The starting design is a nanobody (VHH) of 113 residues, directed at a dUTPase from Limosilactobacillus. It has no well-defined position on this target, so at the outset none of its loops can be assigned a reliable contact.

Target sequence: MINWTTLLHQVIDLELDVDEAKELTIGPEARKQTIFVALDVELAKLANSNGWFNVLDQPTEDAPKAFEHYLKSLELLLLFSAKQQWTHLIVMDQKQWDLIKRTKPTTKLADLNKQYLAIKHFLNDAYYNHRQESFRHAWHLLIKWGMVDLGFSSEEITTKYKELIEQQRAHWVKD

Starting nanobody sequence: DVQLQASGGGSVQAGGSLRLSCVASQNIRNFYQVGWYRQVPGSQRERVALIHVGRISYAGSVEGRFTISRDNAKNSIYLQMNNLKPEDSAVYYCRAVRSSEYWGQGTQVTVSS

Predicted starting complex, target first:
């Protein structure tokens, strides 16, 4: 099982380091909105790298980038939880983990559409209506999407998430 | 860390059939994209057939003649090629994608008139 609290602390520490380097001085609500917009963009890029909805265009060749966008989505959703003071909602016990891991992969186009729209609905409901349960639903759907539908392993996520954090740190933080 | 071994190529007359196989060194259940590509010398590698999150697509030039499949129990990806034409002659490469992309070493298909 992934230690989501460890991944949360990694992105919180990154944000602190980047804020120091960038002198970012926006208010708390503007920062939360910035993170939410960035999350929305990364979820769309994840969907586009899979391309199931391309009814007018050719299938995407960006499949290798799906993992990068998934990791960035995890990063931003975890950071959003901290800005909402909802970090207790990311904690997952073995029972919840086992239930998610045993779900059937979503493969039909119509069901992929519903899943994507459900994630977006629950995130918006969580933000606008302050609904912790909606955040939890979106969180569980994102885990399911990456680990069940796309088949990313716990080891890959844990290792590559940390590598992403360090790449982002190196980009913004002076030696 | 994942190795793909492509096989099943060879020489065949036009109108003939071949079945390509690609065996992975690890379980492929977690690969959300698997496919076959081909390349003639001096040209770019081109997509032939793809299974992407359960959806199958083909290049227009092979649709109706080629069939891609996967067998997760055997860690294998297949390409059944029917009604082969001389323009199908190429080195065929399998590809599998998870967190990274992995390529097979290629297998030569030669179709004579």
């Amino acid at each position: 099982m992934i230690n989501w609290t460890t991944l949360l602390h990694q992105v919180i520490d990154l944000e602190l380091d980047v804020d120091e380097a960038k002198e970012l001085t926006i208010g708390p609500e503007a920062r939360k909105q910035t993170i939410f917009v960035a999350l929305d963009v990364e979820l769309a890029k994840l969907a586009n790298s899979n391309g199931w909805f391309n009814v007018l265009d050719q299938p995407t060749e960006d499949a290798p980038k799906a993992f990068e966008h998934y990791l960035k989505s995890l990063e931003l959703l975890l950071l959003f939880s901290a800005k909402q003071q909802w970090t207790h909602l990311i904690v997952m016990d073995q029972k919840q983990w086992d239930l998610i891991k045993r779900t059937k992969p979503t493969t039909k186009l119509a069901d992929l559409n519903k899943q994507y729209l459900a994630i977006k609905h629950f995130l918006n409901d969580a933000y606008y209506n302050h609904r912790q349960e909606s955040f939890r639903h979106a969180w569980h759907l994102l885990i399911k999407w990456g680990m069940v539908d796309l088949g990313f392993s716990s080891e890959e996520i844990t290792t590559k998430y940390k590598e992403l954090i360090e790449q982002q740190r190196a980009h913004w933080v002076k030696d | 860390d994942v190795q793909l071994q492509a096989s099943g190529g060879g020489s065949v007359q036009a109108g003939g059939s071949l079945r390509l196989s690609c065996v992975a060194s690890q379980n492929i259940r977690n690969f959300y994209q698997v496919g076959w590509y081909r390349q003639v010398p001096g040209s770019q590698r081109e997509r032939v057939a793809l299974i992407h999150v359960g959806r199958i697509s083909y290049a227009g030039s092979v649709e109706g003649r080629f069939t891609i499949s996967r067998d997760n129990a055997k860690n294998s990806i297949y390409l059944q090629m029917n009604n082969l034409k001389p323009e199908d002659s190429a080195v065929y490469y399998c590809r599998a994608v998870r967190s990274s992309e992995y390529w097979g070493q290629g297998t030569q298909v030669t179709v004579s008139s």

Every structure and every effect on binding described here is a computational prediction, not a measurement. Residues are numbered sequentially along each chain, not by an antibody numbering scheme. Each step applies its mutations to the best design so far and is judged against that design.

## Step 1: S57N+S99E

S57N+S99E is predicted to impair binding. The mutations replace two small serines of the nanobody, giving CDR2 an amide and CDR3 a negative charge. Both groups can form hydrogen bonds, but the nanobody has no settled position before or after, so no contact accounts for the decline. The starting design is kept.

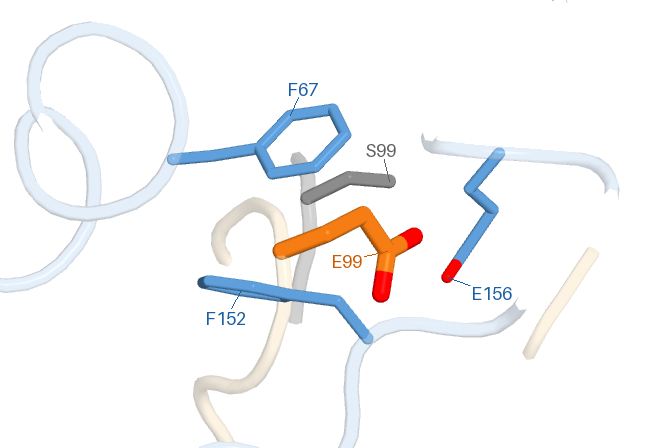
S99E is shown with target residues F67, F152 and E156, with the old side chain in gray, the new one in orange and the target's residues in blue. Each close-up shows one of several predicted models, with close polar atoms joined by dashes; the discussion ignores those that don't recur across predictions.

## Step 2: N30D+Y32D

The CDR1 pair N30D+Y32D is disfavored by the calculation. It brings two carboxylates close together and removes an aromatic ring. Carboxylates are costly to bury without partners, but with the placement still uncertain, that is only a possible explanation. Neither mutation is retained.

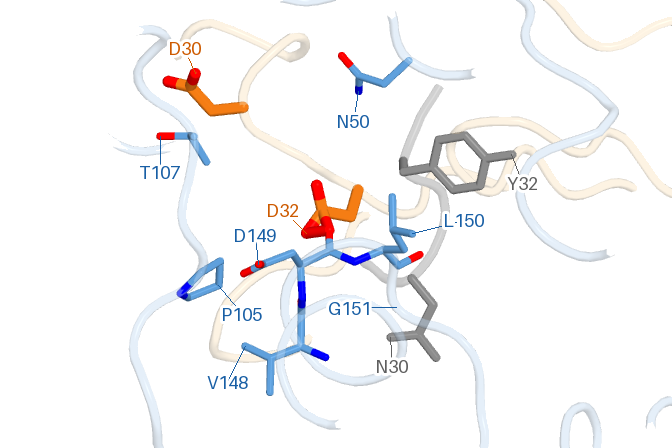
Y32D and N30D are shown with target residues including N50, T107, D149, L150 and G151.

## Step 3: S57R

S57R alone gives a poorer predicted binder. A long, positively charged side chain at this CDR2 position leaves the nanobody without a defined site, and there are no dependable contacts to compare. The serine stays.

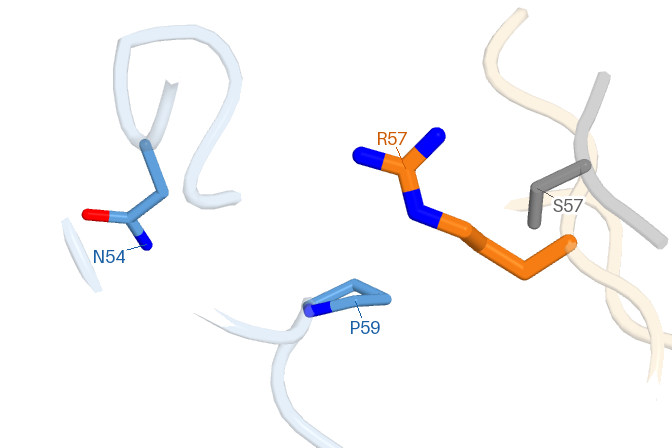
S57R is shown with target residues N54 and P59.

## Step 4: R55L+S57T

R55L+S57T is computed to be unfavorable. In CDR2, a charged arginine becomes a hydrophobic leucine, and the nearby serine gains a methyl group. The greasier loop still finds no reliable seat on the target, and the loss cannot be assigned to either mutation. Both are dropped.

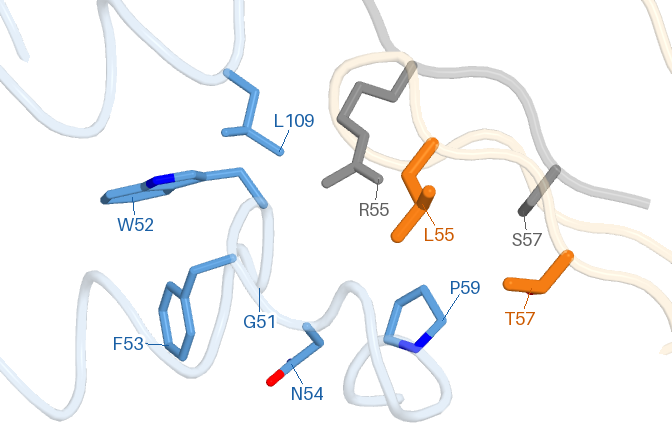
R55L and S57T are shown with target residues including W52, N54, P59 and L109.

## Step 5: R98S

R98S is predicted to be damaging. It trades a long cationic side chain in CDR3 for a short hydroxyl group. The arginine seems to contribute something, although neither design is placed well enough to show what. R98 is kept.

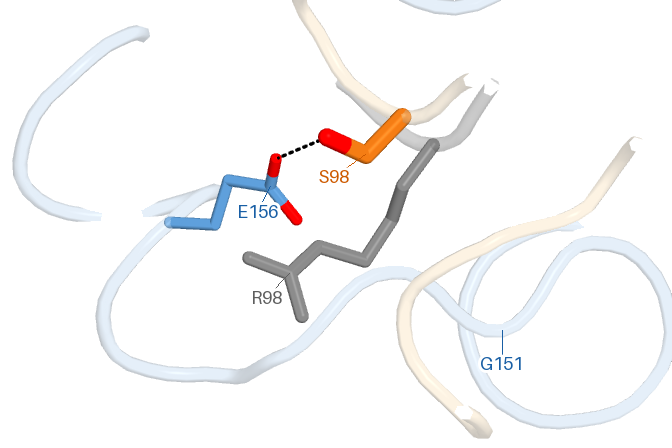
R98S is shown with target residues G151 and E156.

## Step 6: N30D+R55M

With N30D+R55M, the nanobody is again a poorer predicted binder. An added acid in CDR1 and a lost arginine in CDR2 both make its net charge more negative. Its position remains unresolved, so contacts offer no explanation, and the starting design is still the best design so far.

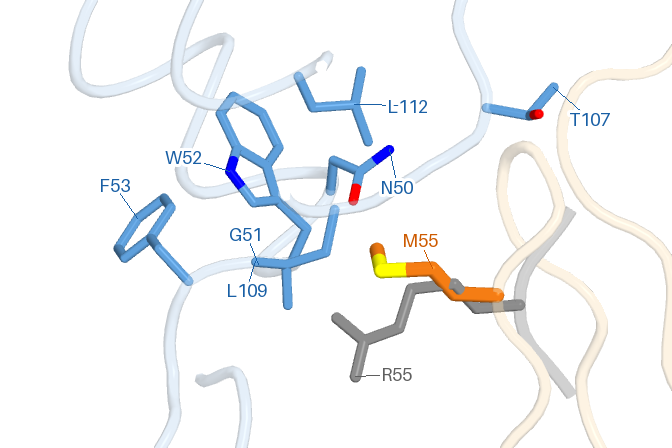
R55M is shown with target residues including N50, W52, T107, L109 and L112.

## Step 7: N30L

The calculation disfavors N30L. Leucine is similar to asparagine in size but offers a hydrophobic surface in place of an amide. No stable interface appears around this CDR1 position to explain the result, and the mutation is set aside.

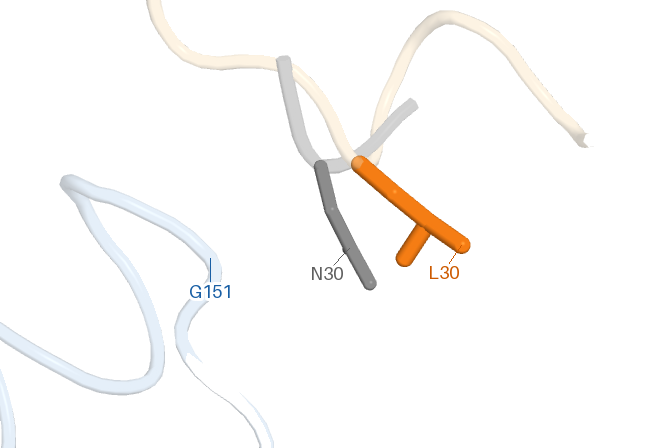
N30L is shown with target residue G151.

## Step 8: H52N+V53F

H52N+V53F is predicted to improve binding greatly. The nanobody, previously unplaced, now takes up a defined position. In CDR2, its N52 forms a hydrogen bond with the backbone of target N50, while its F53 lies against target N50, T107, L112 and L150.

The two side chains appear complementary. A phenyl ring can reach across the target's leucines and shield them from water, while a short amide supplies a directional bond beside it. Because the mutations arrive together, this step cannot divide the credit. Both are carried forward in the best design so far.

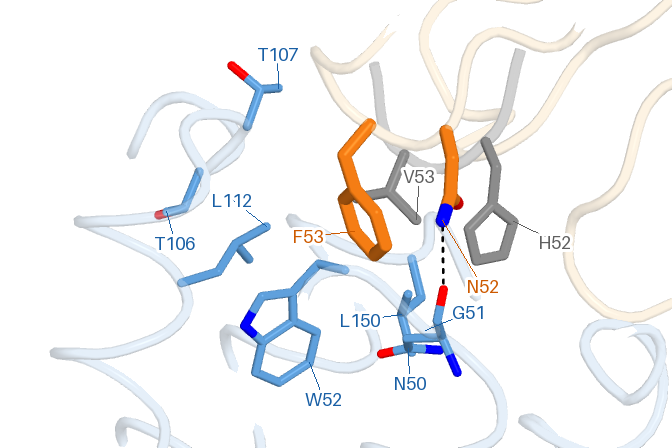
V53F and H52N are shown with target residues including N50, T107, L112 and L150.

## Step 9: R29A+R55Q

R29A+R55Q is predicted to be advantageous. Position 29 in the nanobody's CDR1 makes no persistent contact as either arginine or alanine. In CDR2, R55 only grazes target W52, N54 and L109, and Q55 is similarly peripheral, brushing W52, T107, K108 and L109.

These faint contacts do not explain the gain. Removing positive charge near target K108 may help, but neither mutation is tested alone. The pair joins the best design so far.

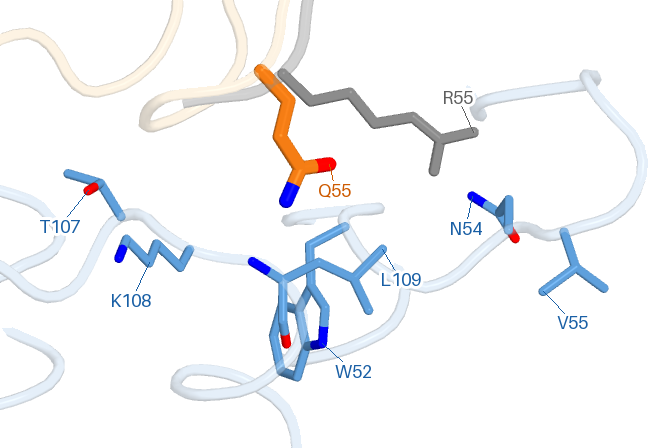
R55Q is shown with target residues including W52, N54, T107, K108 and L109.

## Step 10: Y32R+R95Q

Y32R+R95Q is computed to be strongly unfavorable. Before the change, Y32 in CDR1 hydrogen-bonds to the backbone of target A63 and rests on target L150. R32 touches both residues but lacks the bond. In CDR3, R95 forms a salt bridge with target E61, whereas the neutral Q95 has no lasting contact.

The disturbance spreads. The nanobody's Y37, R47 and G54 lose their hydrogen bonds to target E61, the T60 backbone and the T107 backbone, respectively. New packing of its N30 on target G151 and its F53 on target D149 does not compensate. Losing the charged partner of E61 plausibly loosens the interface, though R32 may share the blame. Both mutations are discarded.

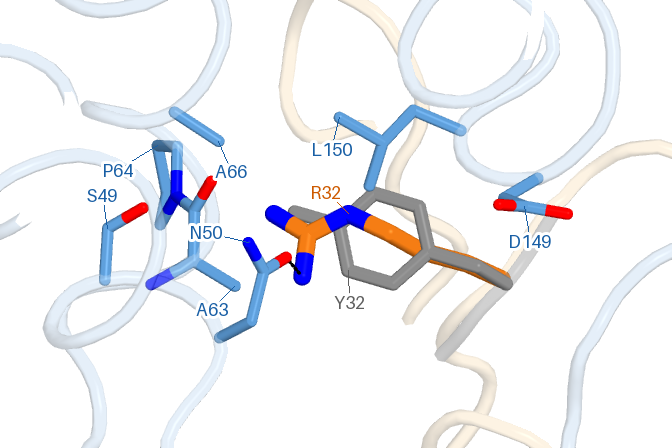
Y32R is shown with target residues including N50, A63, A66 and L150.

## Step 11: R95I+R98F

R95I+R98F yields a far poorer predicted binder. Both CDR3 arginines face acids: R95 pairs with target E61, and R98 pairs with target E156 while also lying against target G151 and hydrogen-bonding to its backbone. Isoleucine and phenylalanine can form neither salt bridges nor side-chain hydrogen bonds, and the nanobody no longer holds a defined position. This suggests that hydrophobic bulk cannot stand in for charge pairing here, though the two losses are not separated. The arginines stay.

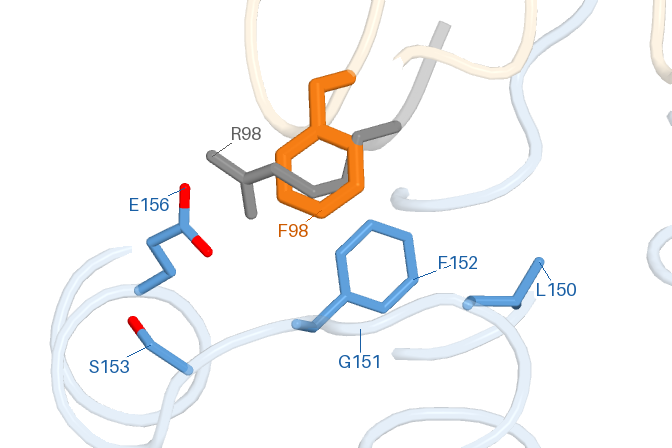
R98F is shown with target residues L150, G151, F152, S153 and E156.

## Step 12: Y32W

Y32W is favored by the calculation. The CDR1 tyrosine's hydrogen bond to the backbone of target A63 disappears, but tryptophan keeps the contact with target L150 and also packs against target N50, A63 and A66. The broader indole ring presumably covers this largely nonpolar patch well enough to outweigh the lost bond. As the only mutation in this step, Y32W earns the credit and enters the best design so far.

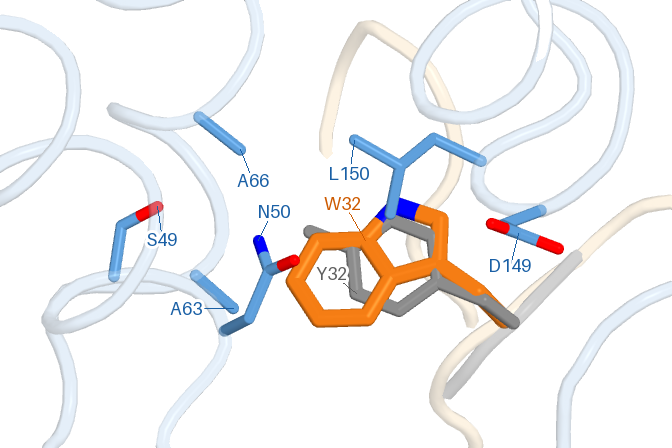
Y32W is shown with target residues including N50, A63, A66 and L150.

## Step 13: F53L

F53L is predicted to be tolerated, with about the same binding as before. Leucine at this CDR2 position retains the packing on target N50 and L112 but gives up T107 and L150. The backbone hydrogen bond between the nanobody's G54 and target T107 is also lost. The remaining contacts apparently suffice, so an aromatic ring does not seem essential. With no gain from the exchange, F53 is kept.

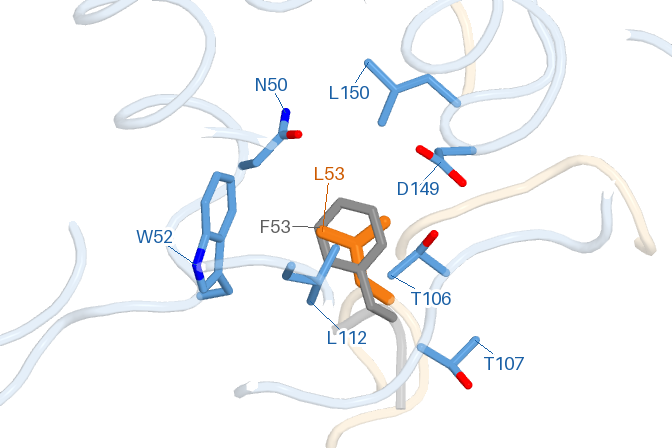
F53L is shown with target residues including N50, T107, L112 and L150.

## Step 14: R95Y+S99Y

R95Y+S99Y is predicted to impair binding severely. In CDR3, R95 bridges to target E61 and leans on P64, while S99 nestles against target F67 and F152 and hydrogen-bonds to E156. With tyrosines at both positions, the nanobody loses its defined placement. Tyrosine cannot replace the arginine's charge and may be too large for the space that serine occupies. Either problem could be responsible, and neither mutation is adopted.

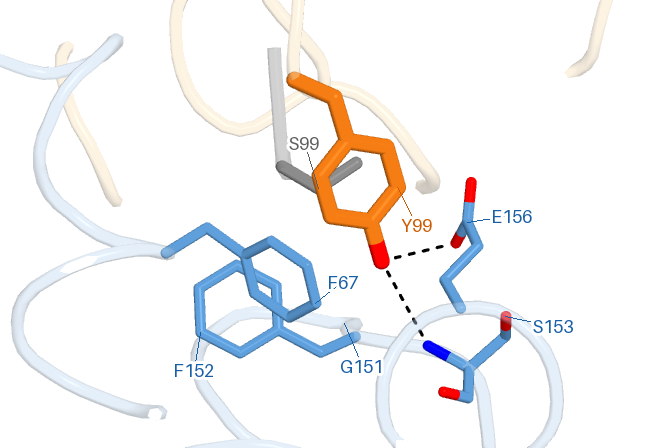
S99Y is shown with target residues F67, G151, F152, S153 and E156.

## Step 15: F53E+G54K

The calculation strongly disfavors F53E+G54K. In CDR2, E53 touches only target T107, surrendering the phenylalanine's contacts with target N50, L112 and L150. K54 also rests on T107, but without the backbone hydrogen bond that glycine makes. Farther away, the nanobody's R98 loses its bond to the backbone of target G151.

A carboxylate is probably ill suited to a leucine-lined patch, and lysine may restrict a loop shape that glycine allows. The G54 bond alone is unlikely to explain the drop, since F53L loses it without a predicted penalty. The best design so far is unchanged.

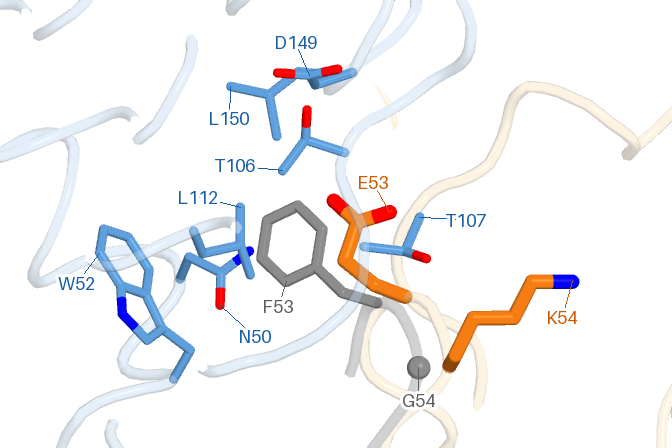
F53E and G54K are shown with target residues including N50, T107, L112 and L150.

## Step 16: F53V

F53V, which restores the starting residue at this CDR2 position, is computed to be unfavorable. Valine reaches only target L112, losing N50, T107 and L150. Since leucine is tolerated and still reaches N50, the position seems to need length as well as hydrophobicity. This reversal also supports a contribution from V53F in step 8, without settling that of H52N. F53 remains.

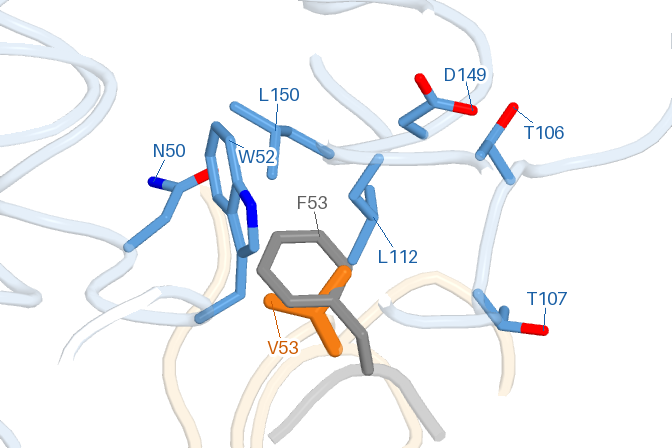
F53V is shown with target residues including N50, T107, L112 and L150.

## The resulting design and what the target asks of a binder

The best design overall comes from step 12 and carries R29A+Y32W+H52N+V53F+R55Q. It is a far better predicted binder than the starting nanobody, and its interface is modelled with confidence.

Final nanobody sequence: DVQLQASGGGSVQAGGSLRLSCVASQNIANFWQVGWYRQVPGSQRERVALINFGQISYAGSVEGRFTISRDNAKNSIYLQMNNLKPEDSAVYYCRAVRSSEYWGQGTQVTVSS

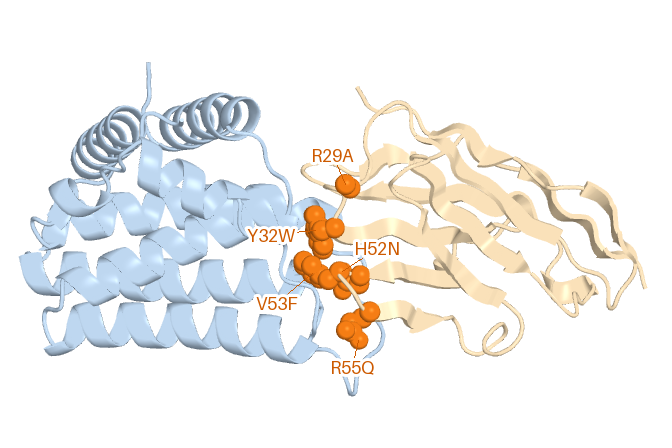
The whole final complex is shown with the target in pale blue, the nanobody in pale orange and the side chains that differ from the start as orange spheres.

The predictions favor substantial hydrophobic side chains at nanobody positions 32 and 53, around target N50 and L150. At 32, tryptophan does better than tyrosine and also covers target A63 and A66. At 53, phenylalanine or leucine spans target N50 and L112. Alongside, the nanobody's N52 and G54 hydrogen-bond to the target backbone, although neither is tested in isolation.

The predictions also favor keeping positive partners for the target's acids. Target E61 is held by the nanobody's R95 and by framework residues Y37 and R47, the latter also bonding to the backbone of target T60. Target E156 is met by R98 and the small, polar S99, which fits against target F67 and F152. The nanobody's V97 and E101 complete the packing on target A63 and P64. At the margins, alanine at 29 with glutamine at 55 is preferred to the original arginines.

On these calculations, a short side chain at 53 and removal of the arginine at 98 are best avoided. So, on the less direct evidence of paired mutations, are charges at 32, 53 or 54, bulk at 99, and uncharged replacements for R95.